The S1 motif domain of the Arabidopsis thaliana rRNA biogenesis protein RRP5 presents a chemically mixed site, where proline, phenylalanine and isoleucine lie among charged side chains and accessible backbone groups. A binder must cover the nonpolar surface without leaving the polar groups around it short of partners.

The target sequence is GSVVHAEITEIKPFELRVNFGNSFRGRIHITEVNDASTSDEPFAKFRVGQSISARVVAKPCHTDIKKTQLWELSVK

The starting binder, a nanobody, is QVQLVESGGRLVQTGGSLRLSCAASGDTFSRYSFGWFRQAPGKEREFVAAIWRDGGKTYYADSVAGRFTISRDNAKNTVALQMNSLKPEDTAIYYCAAVKQLSLDIVKLYWGQGTQVTVSS

The predicted pose of the binder on its target:
């Protein structure tokens, strides 16, 4: 549940990639963006470099420290 | 622009298998990532599976992981969804989506008309 301020770093076909809190990385899946699953331009209101408010919905769930640790976020 | 036609939806029994197909035309197939979405009566459309244009990497919703397999055939310009161990909760209209990265900031989705899958007990 916590709300964080995140910066969009990439807009990908099915997700947004973000940074927050200096060193944390996250993603917002298309299913966590309002109306994106029924839209022709699911991420039209977002830009690379934009700061957004997002809610943390899950922590990274793998133990391999060599992989990028992606927090799961939502803007619903 | 790309045009998508889904096929293969039908009535099947619980525990059965079904293969959906999505034929893509009107643009270069290899430039697109593809996904399957579904919408049950009275519910919002939900993500099922995706296959990326680069390397063919796949991603699945937790509710279908291990049971469904997305694939693409660049020679036939088709995307498939193999559905195994079907359950009544898989009943929905299934939509193919094609996704094109137009710029760093712009992603465009193109949708098919849908194909009905009904899983009976």
């Amino acid at each position: 549940g916590s709300v964080v301020h995140a910066e969009i770093t990439e807009i990908k076909p099915f997700e947004l990639r973000v940074n927050f809190g200096n060193s944390f990385r996250g993603r917002i899946h298309i299913t966590e963006v309002n109306d994106a699953s029924t839209s022709d331009e699911p991420f039209a209101k977002f830009r690379v470099g934009q700061s957004i408010s997002a809610r943390v919905v899950a922590k990274p769930c793998h133990t391999d420290i060599k992989k990028t640790q992606l927090w799961e976020l939502s803007v619903k | 622009q790309v045009q998508l036609v889904e096929s293969g939806g039908r009535l099947v029994q619980t525990g059965g298998s079904l293969r959906l197909s999505c034929a893509a035309s009107g643009d270069t197939f290899s430039r697109y990532s593809f996904g399957w979405f579904r919408q049950a009566p009275g519910k919002e459309r939900e993500f099922v599976a995706a296959i990326w244009r680069d390397g063919g990497k796949t991603y699945y919703a937790d509710s279908v992981a291990g049971r469904f397999t997305i694939s693409r055939d660049n020679a036939k310009n088709t995307v498939a969804l193999q559905m195994n161990s079907l359950k009544p909760e898989d009943t929905a209209i299934y939509y193919c989506a094609a996704v094109k990265q137009l710029s760093l900031d712009i992603v465009k989705l193109y949708w098919g008309q849908g194909t009905q899958v009904t899983v009976s007990s």

All structures and binding effects described here come from computation, and none is an experimental observation. Residues are numbered sequentially along each chain, not by an antibody convention. Each candidate carries one replacement in the nanobody and is compared with the parent sequence, the best design up to that point.

K108->Y, in CDR3, is predicted to impair binding. The lysine rests against target D40 and forms a salt bridge with it, whereas the tyrosine candidate cannot be placed reliably on the target. A rigid, uncharged ring may suit this acidic loop less well than a flexible cation.

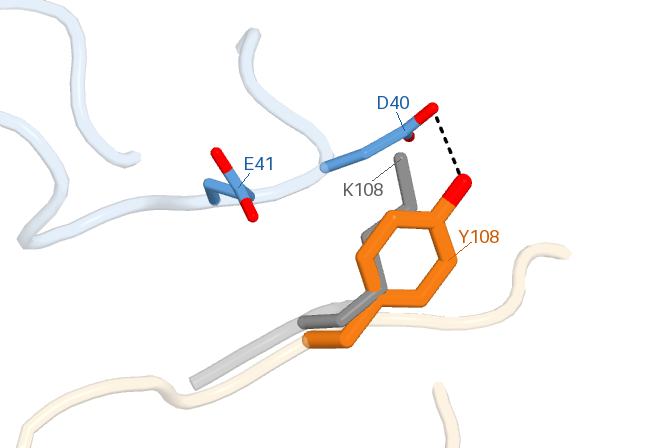
K108->Y near target D40 and E41, with the old side chain in gray, the new one in orange and target residues in blue. In every panel, a dashed line is a polar contact in that particular model; some don't hold up in repeat predictions, and the text doesn't count them.

Q101->L, also in CDR3, is predicted to be deleterious. The glutamine hydrogen-bonds to the backbone of target I11, which a leucine side chain cannot do. The modelled complex becomes uncertain, plausibly because that backbone group loses its partner.

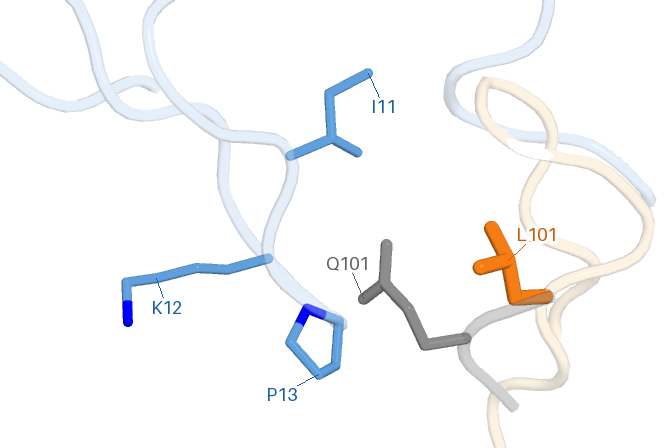
Q101->L near target I11, K12 and P13.

The CDR3 replacement D105->S is predicted to be neutral. Serine gives up the aspartate's contact with target R47 but keeps the hydrogen bond to the backbone of target V48, so the negative charge appears dispensable. The parent sequence keeps D105.

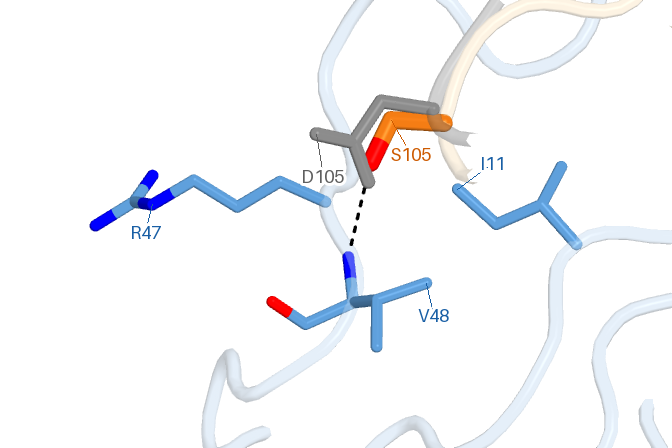
D105->S near target I11, R47 and V48.

At the same position, D105->Y is predicted to impair binding. No dependable binding geometry emerges in place of the contacts with target R47 and V48. Since serine is tolerated, the bulk of the ring is a likelier cause than the loss of charge.

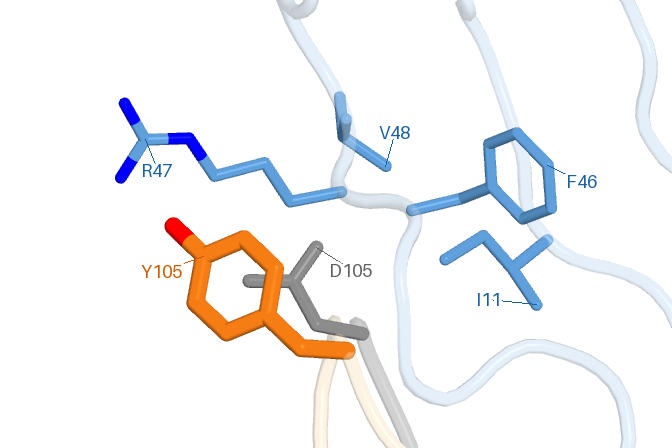
D105->Y near target I11, F46, R47 and V48.

With Y59->R, in CDR2, predicted binding is essentially unchanged. The tyrosine lies against target R27 and H29 and hydrogen-bonds to R27. Arginine still touches R27 and hydrogen-bonds to H29 instead, but brings positive charges close together, and these effects may offset each other.

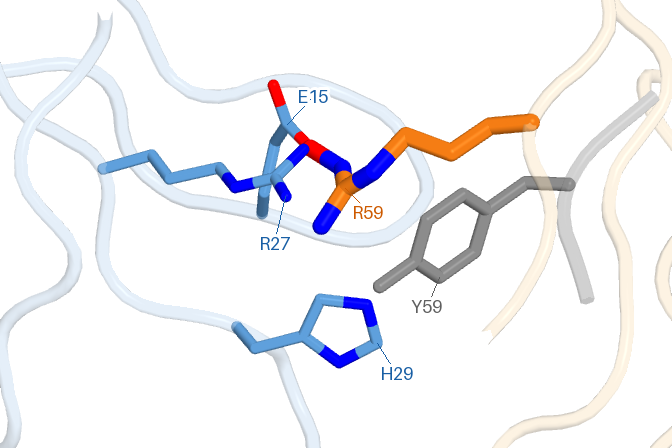
Y59->R near target E15, R27 and H29.

V99->R, in CDR3, is predicted to impair binding severely. The valine sits against the nonpolar rings of target P13 and F14, and with arginine the arrangement of the complex is unresolved. A long, charged side chain probably finds neither room nor a polar partner there.

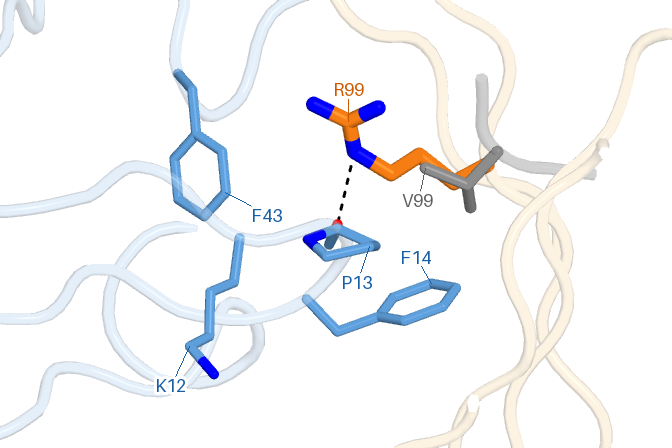
V99->R near target K12, P13, F14 and F43.

In CDR1, S33->T is predicted to be neutral. Serine contacts target P13, and threonine, larger by a methyl group, also reaches F14. Meanwhile, binder V107 trades target P13 for P42 and F43, and binder Y59 leaves target H29, so contacts are redistributed without evident gain.

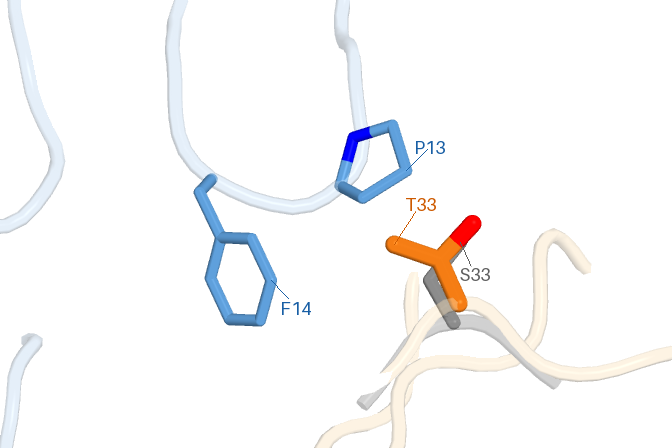
S33->T near target P13 and F14.

The CDR3 replacement L109->E is predicted to be strongly deleterious. The leucine lies against target D40 and P42, and its backbone hydrogen-bonds to that of D40. Glutamate yields no trustworthy complex, perhaps because it puts a carboxylate beside an acidic residue and onto nonpolar surface.

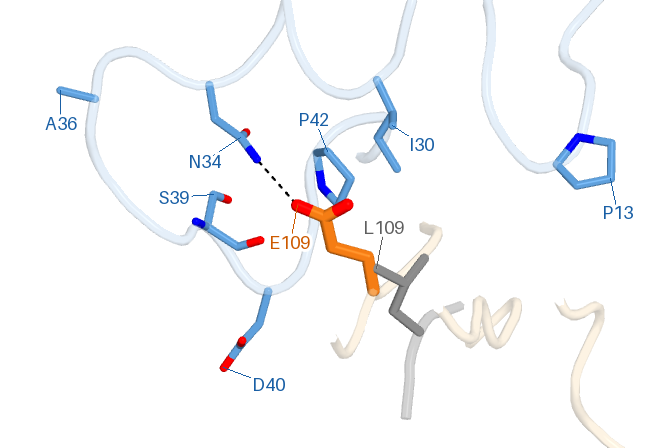
L109->E near target P13, I30, D40 and P42.

For G35->D, in CDR1, the prediction is a large impairment of binding. The glycine only grazes target F14, and the aspartate candidate has no well-defined placement. So slight a contact does not explain the loss, although glycine may leave space that a charged side chain would crowd.

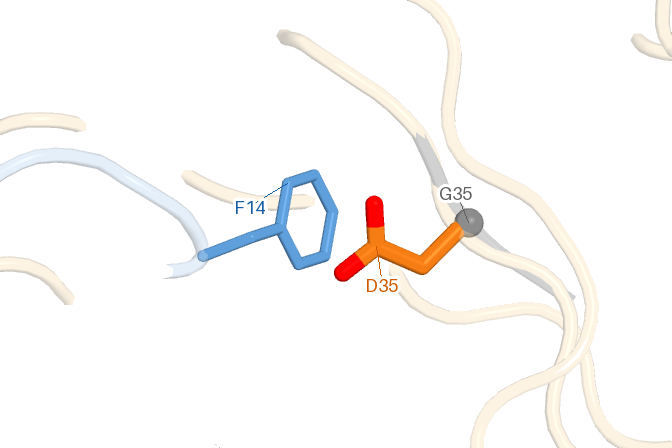
G35->D near target F14, with the variant laid onto the earlier design's pose.

V99->P, in CDR3, is predicted to have no appreciable effect. Proline preserves the valine's contacts with target P13 and F14, which suggests that a compact, nonpolar residue suffices. Target D40 loses its salt bridge with binder K108 and gains a hydrogen bond from binder W111, so that salt bridge does not appear indispensable. None of the replacements so far is carried forward.

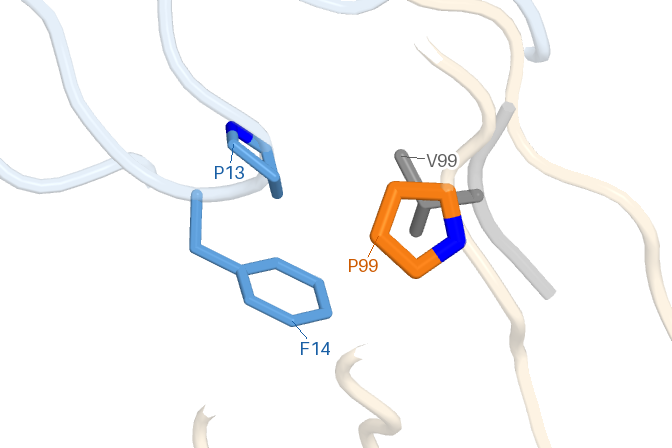
V99->P near target P13 and F14.

W52->Y, in CDR2, is predicted to improve binding. Tryptophan contacts target K12 and P13; tyrosine retains both, adds F14 and hydrogen-bonds to E15, although binder Y59 loses its hydrogen bond to target R27. The smaller ring may fit this boundary between nonpolar and charged surface more comfortably. This candidate becomes the parent sequence.

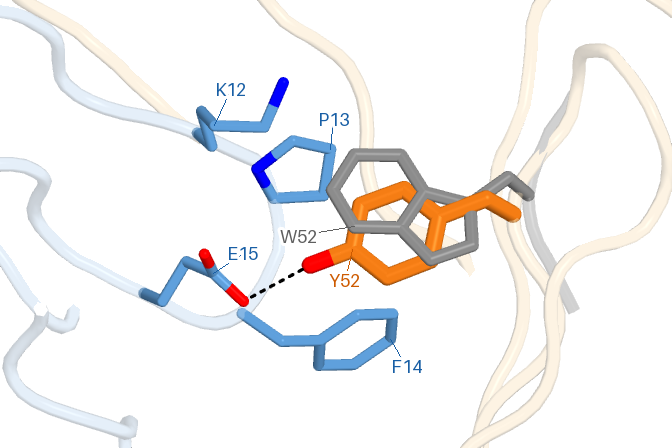
W52->Y near target K12, P13, F14 and E15.

L109->W, in CDR3, is predicted to be beneficial. The position loses its contact and backbone hydrogen bond with target D40, but the indole keeps P42 and extends to F14 and I30. Greater coverage of nonpolar surface is a plausible explanation, consistent with the result for glutamate.

Other contacts shift too and may contribute. In the binder framework, E44 meets target T38, while R45 forms a salt bridge with target D40 and a hydrogen bond to the S39 backbone. Binder D105 loses its contact with target R47 and its hydrogen bond to V48, and binder V107 leaves target P13. W109 joins Y52 in the parent sequence.

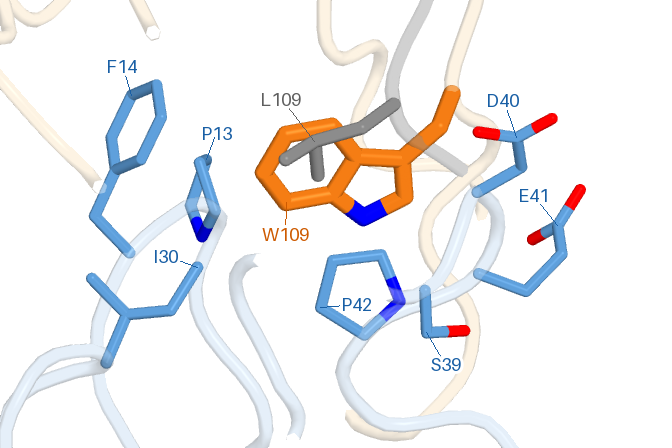
L109->W near target F14, I30, D40 and P42.

Predicted binding stays about the same with L104->P, in CDR3. The leucine leans on target E10 and makes a backbone hydrogen bond with I11, whereas proline, which has no amide hydrogen, only brushes those residues. The contacts do not explain why this loss is tolerated, and L104 is retained.

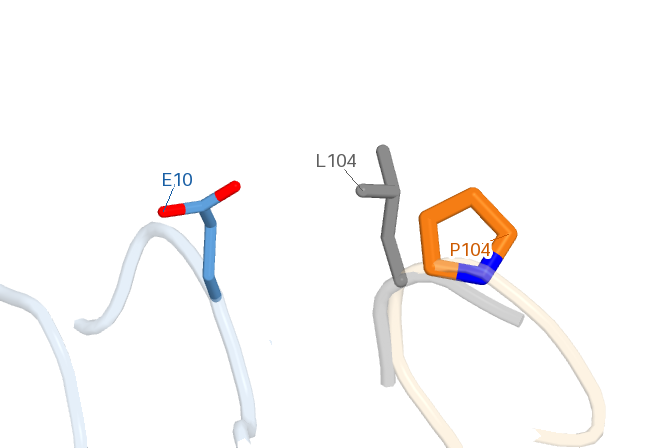
L104->P near target E10.

Y52->N, in CDR2, is predicted to be neutral. The tyrosine touches target P13 and F14 and hydrogen-bonds to E15; asparagine makes no lasting contact, though binder F47 now reaches target F14. The earlier gain at this position may therefore owe more to removing the bulky tryptophan than to the bond with E15. Y52 stays.

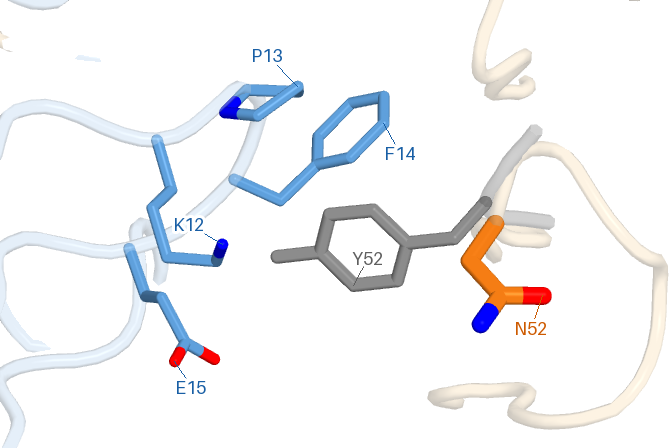
Y52->N near target K12, P13, F14 and E15.

In CDR1, F34->V is predicted to leave binding much as it is. Either residue makes only marginal contact with target F14, so this side chain probably contributes little directly. Binder S33 gains contact with target F14, while binder Y52 loses target P13.

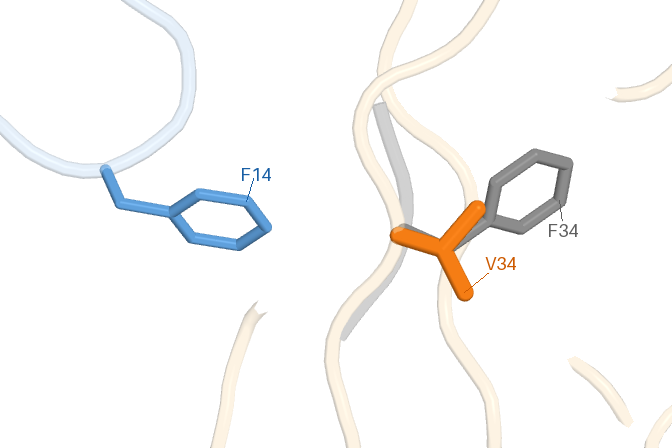
F34->V near target F14.

The CDR2 replacement Y59->I is predicted to be neutral. Tyrosine rests on target H29, while isoleucine only skims H29 and F14. Binder F47 gains a hydrogen bond from its backbone to target S37 but leaves H29, and binder F37 leaves target F14. Together with the arginine candidate, this suggests that position 59 does not need an aromatic ring.

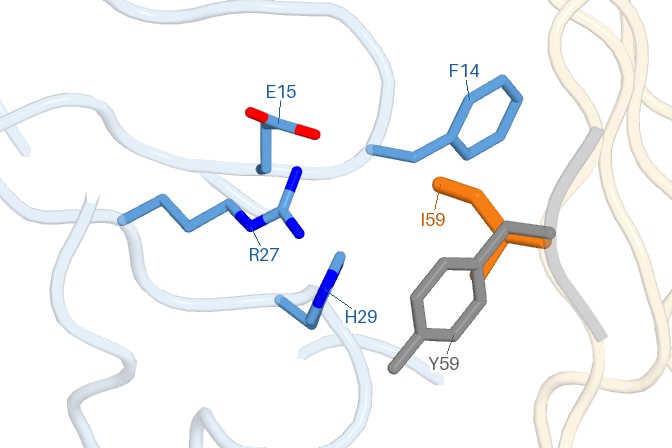
Y59->I near target F14, E15, R27 and H29.

L104->I, in CDR3, is predicted to neither improve nor impair binding. Isoleucine keeps the backbone hydrogen bond with target I11 and loses the leucine's contact with E10. As with proline, that contact seems to matter little, and the parent sequence still differs from the start only by Y52 and W109.

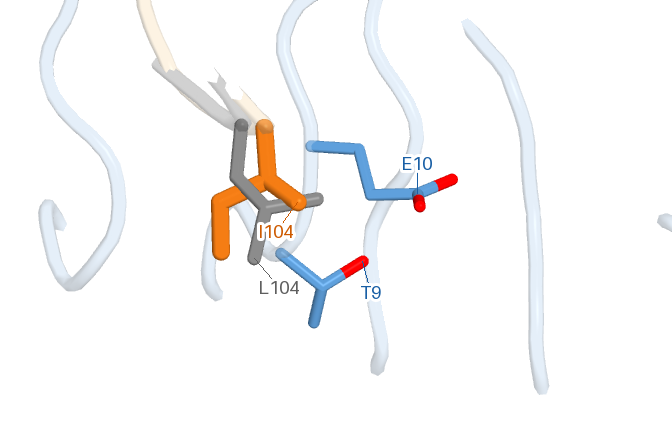
L104->I near target T9 and E10.

A50->N, in CDR2, is predicted to improve binding. Asparagine maintains the alanine's contact with target F14 and adds a hydrogen bond to H29, so a small amide appears well suited to this junction of aromatic and polar groups. Binder S33 and F47 also gain contact with target F14, and binder V107 with target K12. Binder Y52 loses target P13, and a potentially repulsive approach of binder K57 to target R27 disappears. The replacement is carried forward.

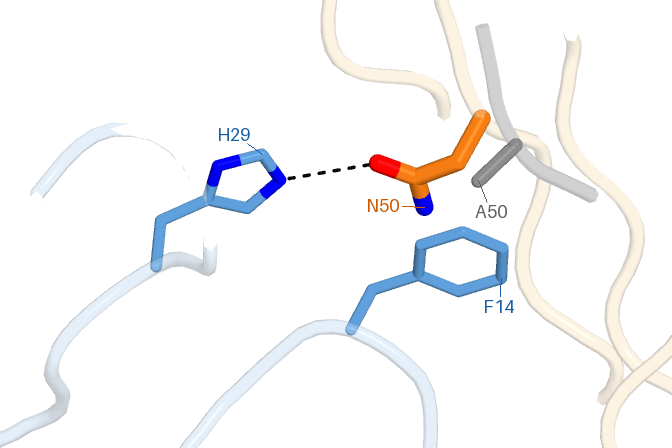
A50->N near target F14 and H29.

The best design overall combines A50->N, W52->Y and L109->W. It is predicted to bind far better than the starting nanobody, and its interface is modelled with confidence.

Its sequence is QVQLVESGGRLVQTGGSLRLSCAASGDTFSRYSFGWFRQAPGKEREFVANIYRDGGKTYYADSVAGRFTISRDNAKNTVALQMNSLKPEDTAIYYCAAVKQLSLDIVKWYWGQGTQVTVSS

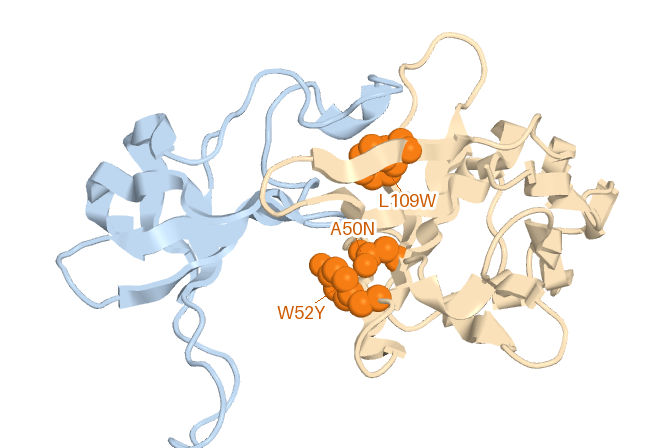
The whole final complex, with the target in pale blue, the binder in pale orange and the side chains that differ from the start as orange spheres.

The predictions favor a binder that encloses the nonpolar patch formed by target P13, F14, I30 and P42. This calls for a large aromatic at binder position 109 and a compact nonpolar residue, valine or proline, at 99. Framework F37 and F47 also cover the patch, although neither was varied. Around it, the favored binder residues are asparagine at 50, reaching target H29; glutamine at 101, bonding to the target I11 backbone; and something smaller than tryptophan, such as tyrosine, at 52. Lysine is preferred to tyrosine at 108, and in the final model binder K108 and R45 pair with target E41 and D40, respectively.

Binder positions 33, 34, 59 and 104 tolerate the replacements tried, and 105 accepts serine but not tyrosine. The predictions weigh most heavily against adding charge beside the nonpolar patch, whether arginine at 99, glutamate at 109 or aspartate in place of G35.